# Side-chain choices in an antibody Fv against a bacterial ABM domain

The target was a bacterial ABM domain-containing protein, of which the sequence below may represent one domain. Its binding site combined an alanine-rich helix, the loop and strand that followed it, and a second helical patch nearby. The binder was an antibody Fv.

Target sequence: MISREWKCTLPRRHRDGFMEHLYATGVAETSALPGYRGYQILERELPGDVAEVTLVTYWGSLEDIKAFAGEDIGVAVLYPGDEVYELVPETVVRHYGVVGAAWPTGKE

Starting design: VH: EVTLKESGPALVKPTQTLTLTCTFSGFSHPTDVGLSGWIRQPPGKALEWLANIYLSNRKFYNPSLKNRLTISKDTSKNQVVLTMTNMDPVDTATYYCARLANGAFDVWGQGTMVTVSS VL: DIQMTQSPSSLSASVGDRVTITCLASEDVNNSLAWYQQKPGKAPKLLIYAADKLQSGVPSRFSGSGSGTDYTLTISSLQPEDFATYYCQQGDPYPFTFGGGTKVEIK

A model of the two together, with the target as the first chain:
């Protein structure tokens, strides 16, 4: 299983609107593709009223990710309308082999 | 609540090109338009997937029909369009557009019957 | 392409019966499996997605189970409105493919 990590920052005042946008774009599209295995959205606060948001998507293989990201899977997929949130996205994304996982606080 | 409606001709002659339009309404976000697909059903037969289109404009086609199908979107009109070339009587079916979610189709149009005959 | 073999092709049942319909994929579809209900002259209606997740607004008497290549739709207590044709569909990989359908008829 492969994880794909995309990260951005934005002003905290735009966080709620951006979260709705993220669910309607990146989450909705990835979950509709073959090879999709799940997702996490991670958030932290940074100095200066900045939110950092990370979308982690899970896939069966690097090949499966090409249906989402194209042949160059290291390039971020960005959507129209991101600019309304003053988004500063990473344009290069990282992929990791998932070597272990467990969910310590919830029933899976 | 999102609703979809198919429009296009009810009758097409063999060899002609079919153009079907799916119109979205009742959506909350402009990005709700275009994550969708087309499915057909010949009278009394099973469902057959034709094509999907994504918000990113990526497109996927049934390979048995790939050279005959084109899917596109016009977000200014809230529409997704399917074009199918070289129609034949075996292509007589009800054609549905449907919203794609979670690898399935969660909202369907009412369908439009297309008959292909001389 | 993934072939979806649905069985039985038809069945007769009475109101209140427990009904089970199976869908066999030719290869692992990794729980990307949906179930639809279709009544004559109507569009299909999504019942179950991701093998076991109930679509919003669908009665809880419908449930899905299975993994890998073997999937099942269960109707725990058949109601008059459940007499219809049921289809499975896989969404991993492309192309998406449907089962041949199971017609559930009144006995």
């Amino acid at each position: 299983m492969i994880s794909r990590e995309w990260k951005c920052t934005l002003p905290r005042r735009h966080r709620d609107g951006f979260m709705e946008h993220l669910y309607a774009t990146g989450v909705a599209e990835t979950s509709a593709l073959p090879g999709y295995r799940g997702y996490q959205i991670l958030e932290r606060e940074l100095p200066g009223d900045v939110a950092e948001v990370t979308l982690v998507t899970y896939w069966g293989s690097l090949e499966d990710i090409k249906a989402f990201a194209g042949e160059d899977i290291g390039v971020a997929v960005l959507y129209p309308g991101d600019e309304v949130y003053e988004l500063v996205p990473e344009t290069v994304v990282r992929h990791y082999g998932v070597v272990g996982a467990a969910w310590p606080t919830g029933k899976e | 609540e999102v609703t979809l409606k198919e429009s296009g001709p009810a009758l097409v002659k063999p060899t002609q090109t079919l153009t079907l339009t799916c119109t979205f309404s009742g959506f909350s976000h402009p990005t709700d338009v275009g994550l969708s697909g087309w499915i057909r059903q010949p009278p009394g037969k099973a469902l057959e997937w034709l094509a999907n289109i994504y918000l990113s404009n990526r497109k996927f086609y049934n390979p048995s029909l790939k050279n005959r199908l084109t899917i596109s979107k016009d977000t200014s009109k809230n529409q997704v369009v399917l074009t199918m070339t070289n129609m034949d009587p075996v292509d007589t079916a009800t054609y549905y557009c449907a919203r794609l979610a979670n690898g399935a189709f969660d909202v369907w149009g009412q369908g439009t019957m297309v008959t292909v005959s001389s | 392409d993934i072939q979806m073999t649905q069985s039985p092709s038809s069945l007769s049942a009475s109101v209140g019966d427990r009904v089970t319909i199976t869908c066999l994929a030719s290869e692992d579809v990794n729980n990307s499996l949906a179930w639809y209900q279709q009544k004559p002259g109507k569009a299909p209606k999504l019942l179950i997605y991701a093998a076991d997740k109930l679509q919003s607004g669908v009665p809880s008497r419908f449930s899905g189970s299975g993994s890998g290549t073997d999937y099942t739709l269960t109707i725990s207590s058949l109601q008059p409105e459940d007499f219809a044709t049921y289809y499975c569909q896989q969404g991993d990989p492309y192309p998406f493919t449907f089962g041949g359908g199971t017609k559930v008829e009144i006995k």

All structures and changes in binding were computed predictions, not laboratory measurements. Numbering ran sequentially along each chain, with H: and L: marking the binder's heavy and light chains and target residues left unprefixed.

In the starting model, the heavy chain covered the helix bearing T25, A28, E29 and A32 and reached across to A67. The light chain met the adjoining P34, G35 and R37. Each variant was made from the running best and compared with it.

## CDR-L3 at the P34 loop, and its heavy-chain neighbours

With L:Y94W, predicted binding was far stronger than for the starting design. Both aromatic side chains rested against P34, but the larger indole may have covered the proline ring better. Hydrogen bonds also appeared elsewhere, from H:T31 to the backbone of A24 and from H:R58 to the backbones of F68 and A69, so the benefit need not have been purely local. This variant became the running best.

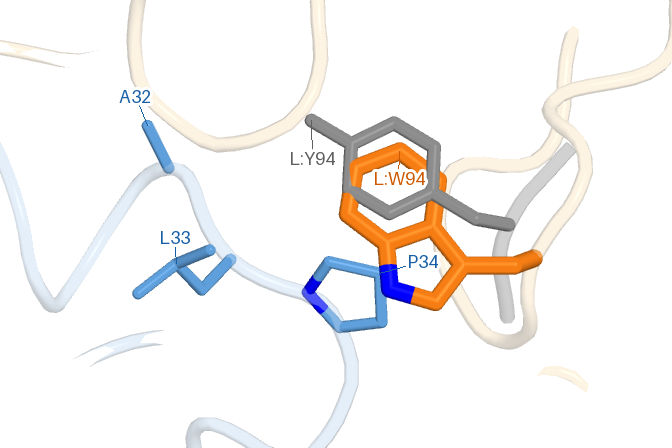
L:Y94W beside A32, L33 and P34, with the old side chain in gray, the new one in orange and target residues in blue. The close-ups each come from a single predicted structure, whose polar contacts are dashed; a bond that most other predictions lack is treated as absent in the text.

L:D92Y underperformed badly in silico and was discarded. The aspartate had touched P34, hydrogen-bonded to the G35 backbone and formed a salt bridge with R37. Tyrosine removed the negative charge and added a bulky ring, either of which could have disrupted that arrangement. The variant could not be placed reliably on the target, leaving its contacts unknown.

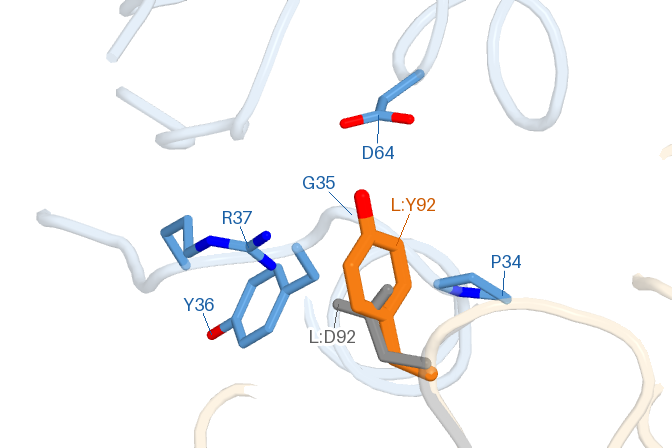
L:D92Y laid onto the earlier design's pose, near P34, G35, Y36, R37 and D64.

The pair H:R58F and L:D92N was far inferior by the score, and neither substitution was kept. Phenylalanine could not reproduce the arginine's hydrogen bonds to the F68 and A69 backbones, while asparagine preserved the aspartate's shape but lacked its charge for R37. Again the model gave no dependable binding orientation, and this variant alone could not separate the two effects.

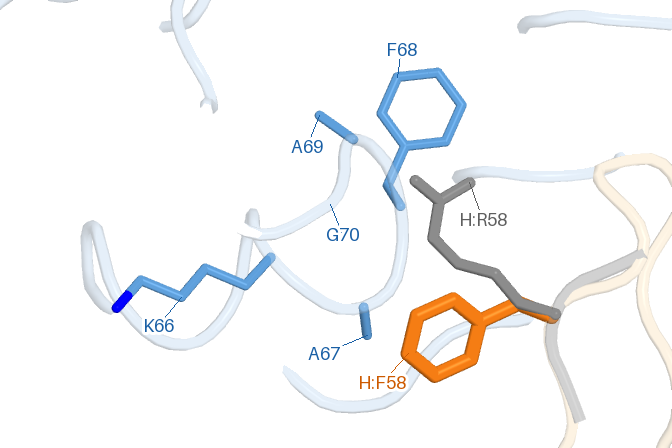
H:R58F laid onto the earlier design's pose, alongside the target stretch from K66 to G70.

## The heavy chain along the E29 helix, and the light chain near R37

Combining H:L35M with L:W94Y left predicted binding about the same, so the running best retained its leucine and tryptophan. Methionine kept the leucine's contacts with A28 and E29 and also reached A32, while the restored tyrosine still lay against P34. H:F60 gained contact with L33, but H:H29 and H:T31 lost their hold on A24, and H:L55 lost its backbone hydrogen bond to E29. Given tryptophan's earlier advantage, methionine may have offset its removal, although H:L35M was never tested alone.

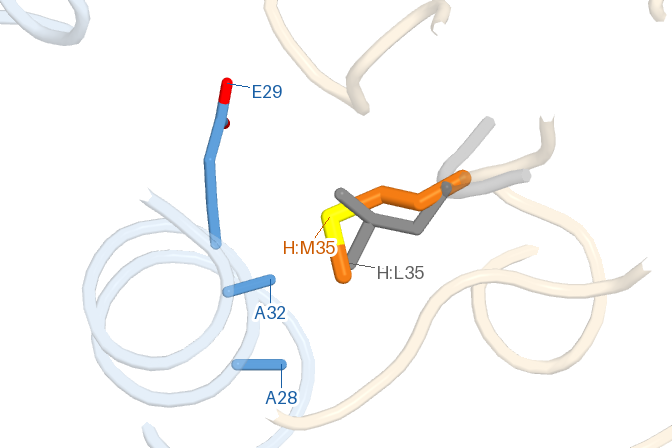
H:L35M next to A28, E29 and A32.

A variant carrying H:L55I and L:N30Y outperformed the running best in silico and took its place. Like leucine, isoleucine nestled against T25, E29 and Y79 and hydrogen-bonded through its backbone to E29. The tyrosine leaned on R37, as the asparagine had. A better fit of the branched isoleucine or an aromatic ring beside the arginine's positive charge could have helped, but the partners were unchanged and neither substitution could be credited individually.

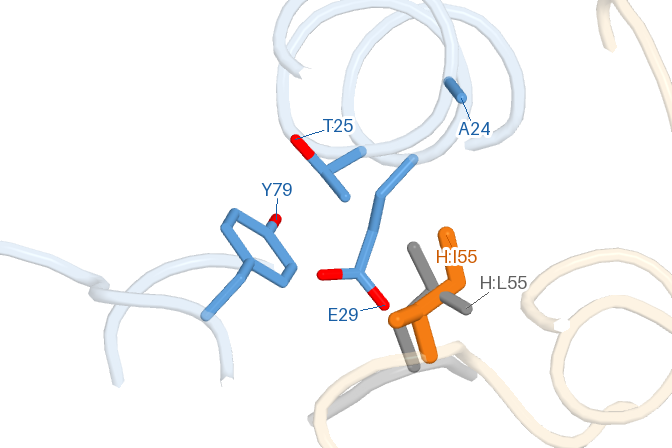
H:L55I among A24, T25, E29 and Y79.

H:T31Y made no appreciable difference by the score and was not carried forward. Threonine's hydrogen bond to the A24 backbone gave way to tyrosine contacts with H21 and T25 and a hydrogen bond to the P80 backbone. H:L35 also picked up E29. The longer side chain apparently traded one useful arrangement for another of similar value.

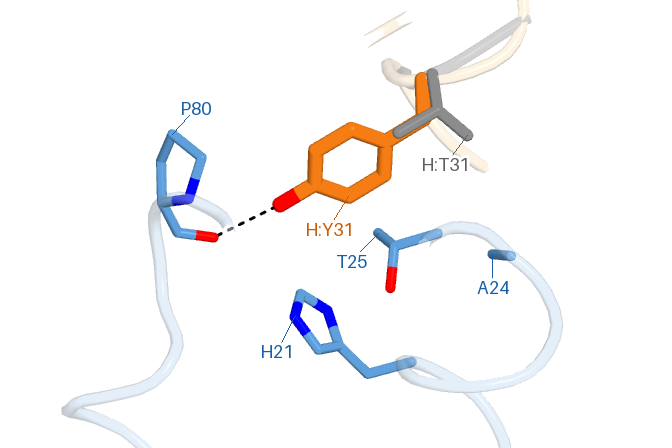
H:T31Y with H21, A24, T25 and P80.

Together, L:Y30W and L:F96N made predicted binding much weaker, and both were dropped. Tryptophan maintained the contact with R37, whereas asparagine lost the phenylalanine's contact with P34 and found no lasting replacement. Loss of nonpolar cover for the proline was a plausible cause, though a poor fit of the larger tryptophan could not be excluded.

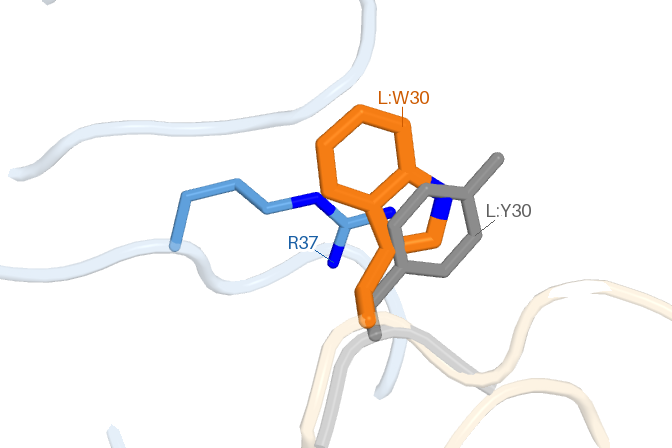
L:Y30W beside R37.

H:L100T, in CDR-H3, was inferior by the score, so leucine stayed. The leucine had sat against A32, which the shorter, more polar threonine only grazed. H:L35 gained a contact with that alanine without making up the difference. The small methyl group of A32 probably needed a nonpolar partner long enough to reach it.

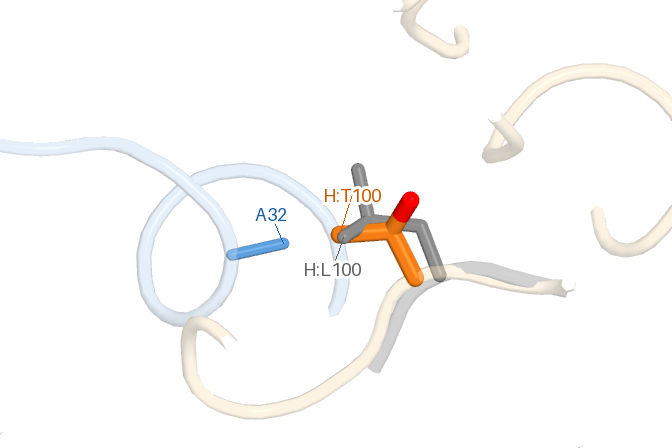
H:L100T facing A32.

The variant with H:H29V and L:D92M underperformed by a wide margin in silico and was set aside. Valine did not maintain the histidine's contact with A24. Methionine lay against D64, having given up the aspartate's interactions with P34, G35 and R37. The binder also shifted on the target, losing the H:L35 contact with A28 and the hydrogen bonds from H:T31 and H:Y54 to the helix backbone. This fitted a role for the aspartate in positioning the Fv, although H:H29V may have contributed.

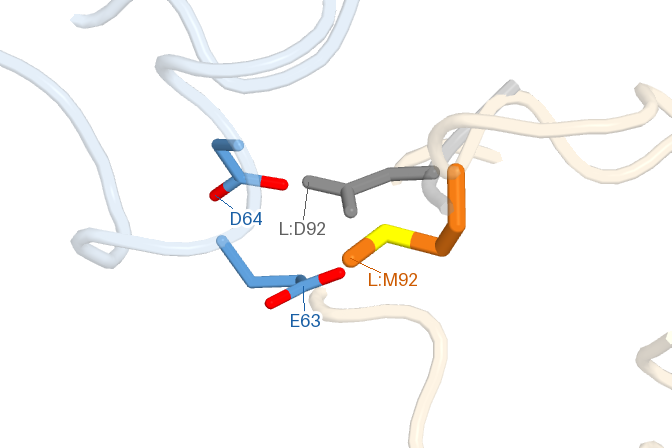
L:D92M near E63 and D64, with the old binder laid onto the new pose.

## CDR-H2 between the helices

Predicted binding was weaker with H:Y54F, and tyrosine was retained. The phenylalanine ring still contacted E29, A32 and L33, but without a hydroxyl it could not hydrogen-bond to the A32 backbone. Elsewhere, H:R58 lost its bond to the F68 backbone and H:L35 gained contact with E29. Because the ring kept its partners, the hydroxyl's hydrogen bond was the likeliest source of the difference.

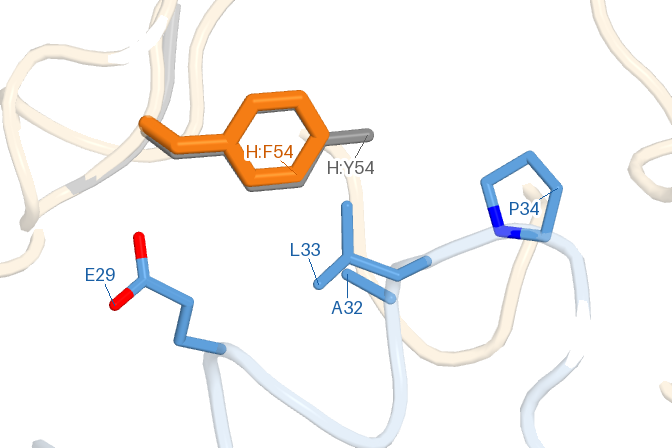
H:Y54F against E29, A32, L33 and P34.

H:F60D proved greatly inferior by the score and was rejected. Phenylalanine had rested on A67, whereas aspartate made no consistent contact with the target. H:R58 exchanged its bond to F68 for interactions with L33 and A67, and H:Y54 lost both its packing and its hydrogen bond at A32. Replacing a ring with a short, charged group beside this nonpolar patch seemed to unsettle the neighbouring residues as well.

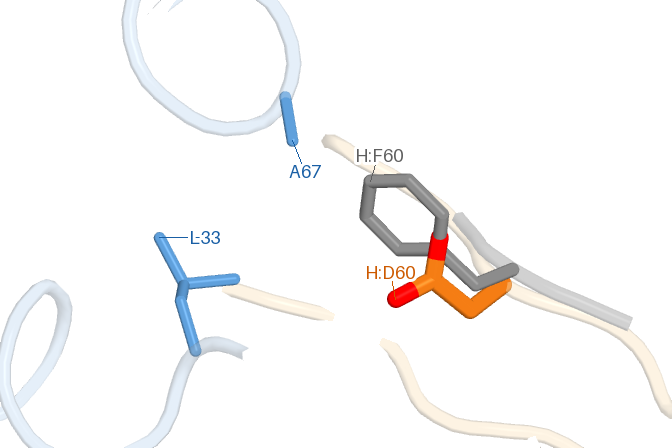
H:F60D near L33 and A67.

With H:I55T, predicted binding became far weaker, leaving the running best unchanged. Threonine still touched Y79, but the isoleucine's contacts with T25 and E29 disappeared, along with its backbone hydrogen bond to E29. Both side chains branched at the beta carbon, so branching alone was insufficient. The greater nonpolar bulk shared by leucine and isoleucine probably helped seat this part of the loop against the helix.

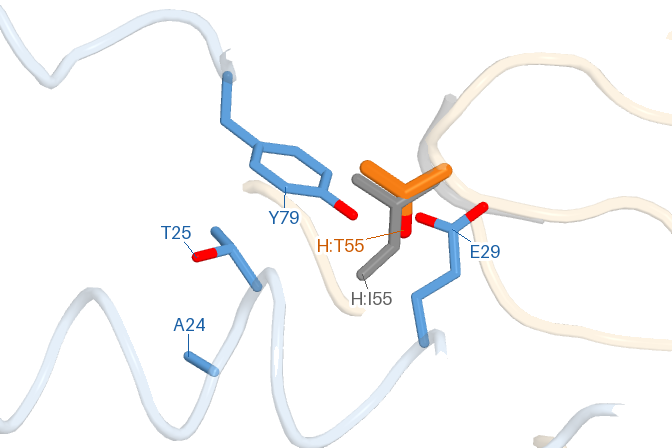
H:I55T among A24, T25, E29 and Y79.

## Around P34, A24 and F68

L:P93A was superior by the score and became the running best. Both proline and alanine only brushed the target's P34, and neighbouring L:D92 lost its contact with that residue, so the contacts did not explain the gain. Releasing proline's backbone constraint might have allowed CDR-L3 to settle more favorably.

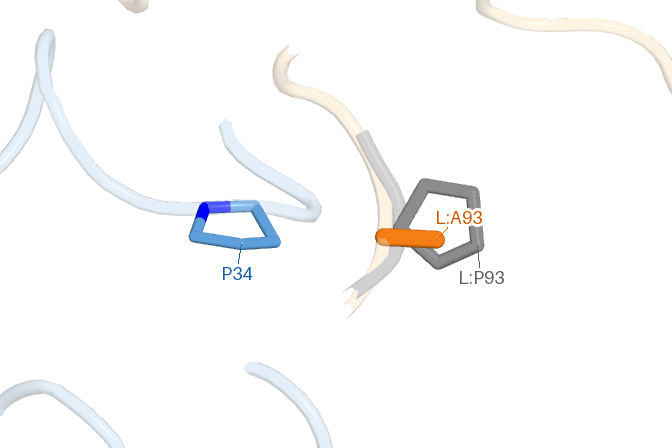
L:P93A beside the target's P34.

H:D32S performed about as well as the running best in silico and was not adopted. Neither aspartate nor serine engaged the target in any sustained way. The negative charge at this CDR-H1 position therefore seemed to matter little.

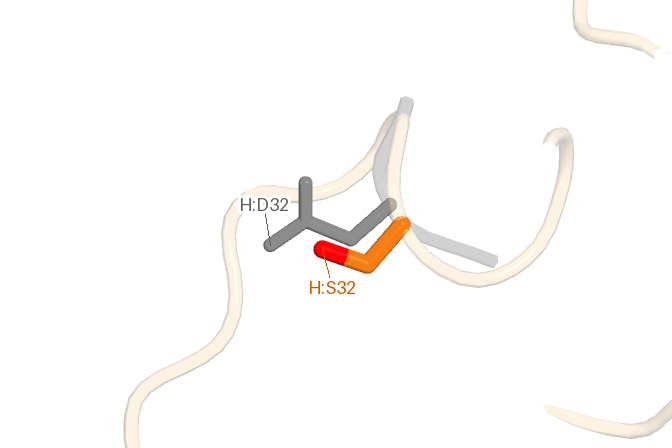
H:D32S, with no target residue close enough to be drawn.

After H:R58G, predicted binding was essentially unchanged, and the running best kept arginine. By this stage the arginine simply lay against F68, a contact that glycine gave up at no evident cost. That tolerance pointed toward L:D92N as the cause of the earlier loss when it was paired with H:R58F. The inference remained uncertain, because adding a ring differed from removing a side chain and the surrounding design had changed.

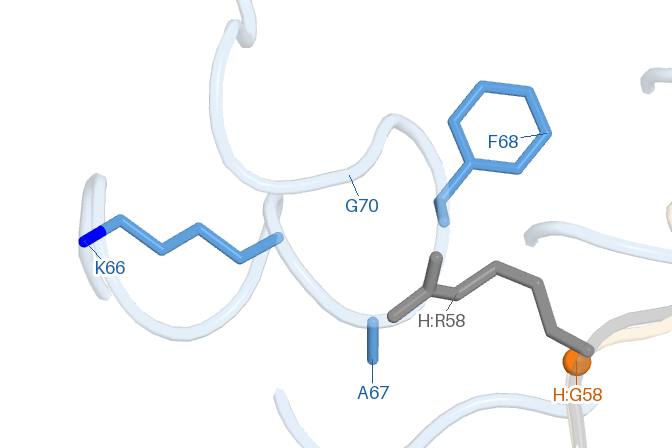
H:R58G alongside K66, A67, F68 and G70.

L:G91V underperformed in silico and was not kept. Valine, like glycine, made only marginal contact with L33 and P34, and a backbone-to-backbone hydrogen bond even appeared between H:G103 and S31. These contacts did not account for the loss. One possibility was that the branched side chain crowded the antibody's own loops.

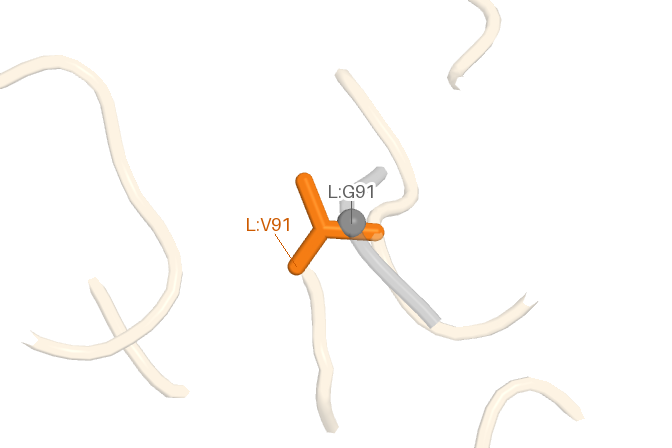
L:G91V, with no target residue near enough to appear.

H:H29N came out about level by the score, so histidine remained. The histidine had rested against A24, which asparagine scarcely reached. This contact thus appeared dispensable, making L:D92M the likelier cause of the loss seen when it accompanied H:H29V, although valine itself was never tested alone.

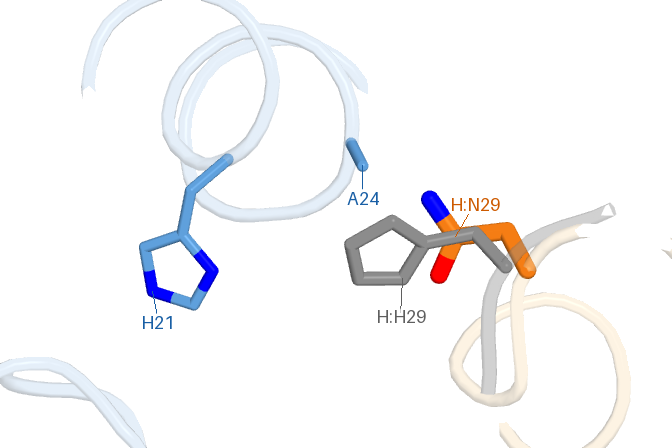
H:H29N near the target's H21 and A24.

L:G91S had little effect on predicted binding and was not carried forward. Serine skimmed L33 and P34 much as glycine had. Taken with the valine result, this suggested that the position accepted a small side chain and did not strictly require glycine's flexibility.

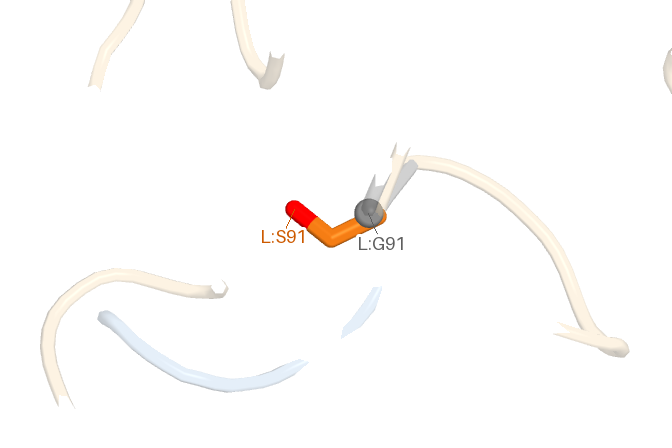
L:G91S, with no target residue within drawing distance.

## The interface as a whole

The best design overall carried L:Y94W, H:L55I, L:N30Y and L:P93A. Its predicted binding was far stronger than that of the starting design, and its interface was modelled with confidence.

Final design: VH: EVTLKESGPALVKPTQTLTLTCTFSGFSHPTDVGLSGWIRQPPGKALEWLANIYISNRKFYNPSLKNRLTISKDTSKNQVVLTMTNMDPVDTATYYCARLANGAFDVWGQGTMVTVSS VL: DIQMTQSPSSLSASVGDRVTITCLASEDVYNSLAWYQQKPGKAPKLLIYAADKLQSGVPSRFSGSGSGTDYTLTISSLQPEDFATYYCQQGDAWPFTFGGGTKVEIK

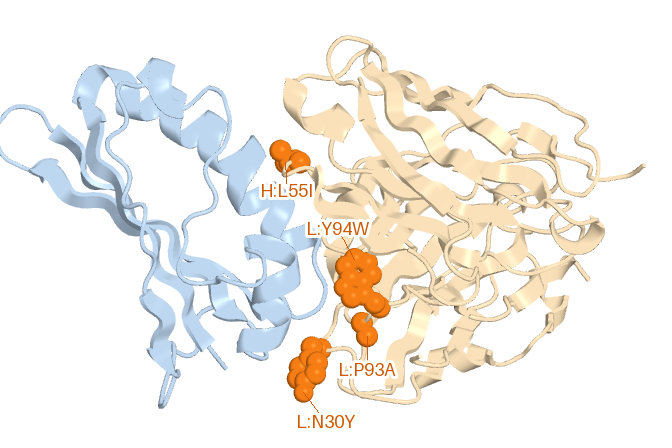
The whole final complex, with the target in pale blue, the binder in pale orange and the side chains that differ from the start as orange spheres.

On the light chain, the predictions favored aromatic cover for P34 and an acidic partner for R37. Tryptophan at L:94 gave the largest isolated gain, with L:F96 meeting the same proline. Every variant that replaced L:D92 fared far worse, although only the tyrosine substitution was tested alone. Alanine was preferred to proline at L:93, and glycine or serine to valine at L:91. L:Y30 beside R37 was supported only in combination with H:I55.

On the heavy chain, the predictions favored substantial nonpolar side chains against the helices, together with well-placed hydrogen bonds. That meant tyrosine at H:54 with its hydroxyl on the A32 backbone, a large aliphatic residue at H:55 against T25, E29 and Y79, phenylalanine at H:60 over A67, and leucine at H:100 reaching A32. H:S56 also hydrogen-bonded to E29 but was never varied, while H:29, H:31, H:32 and H:58 each tolerated a substitution. The changes to avoid, by these predictions, were removing the L:92 carboxylate or the H:54 hydroxyl, adding branched bulk at L:91, and putting short polar or charged residues in place of the nonpolar contacts at H:55, H:60, H:100 and probably L:96.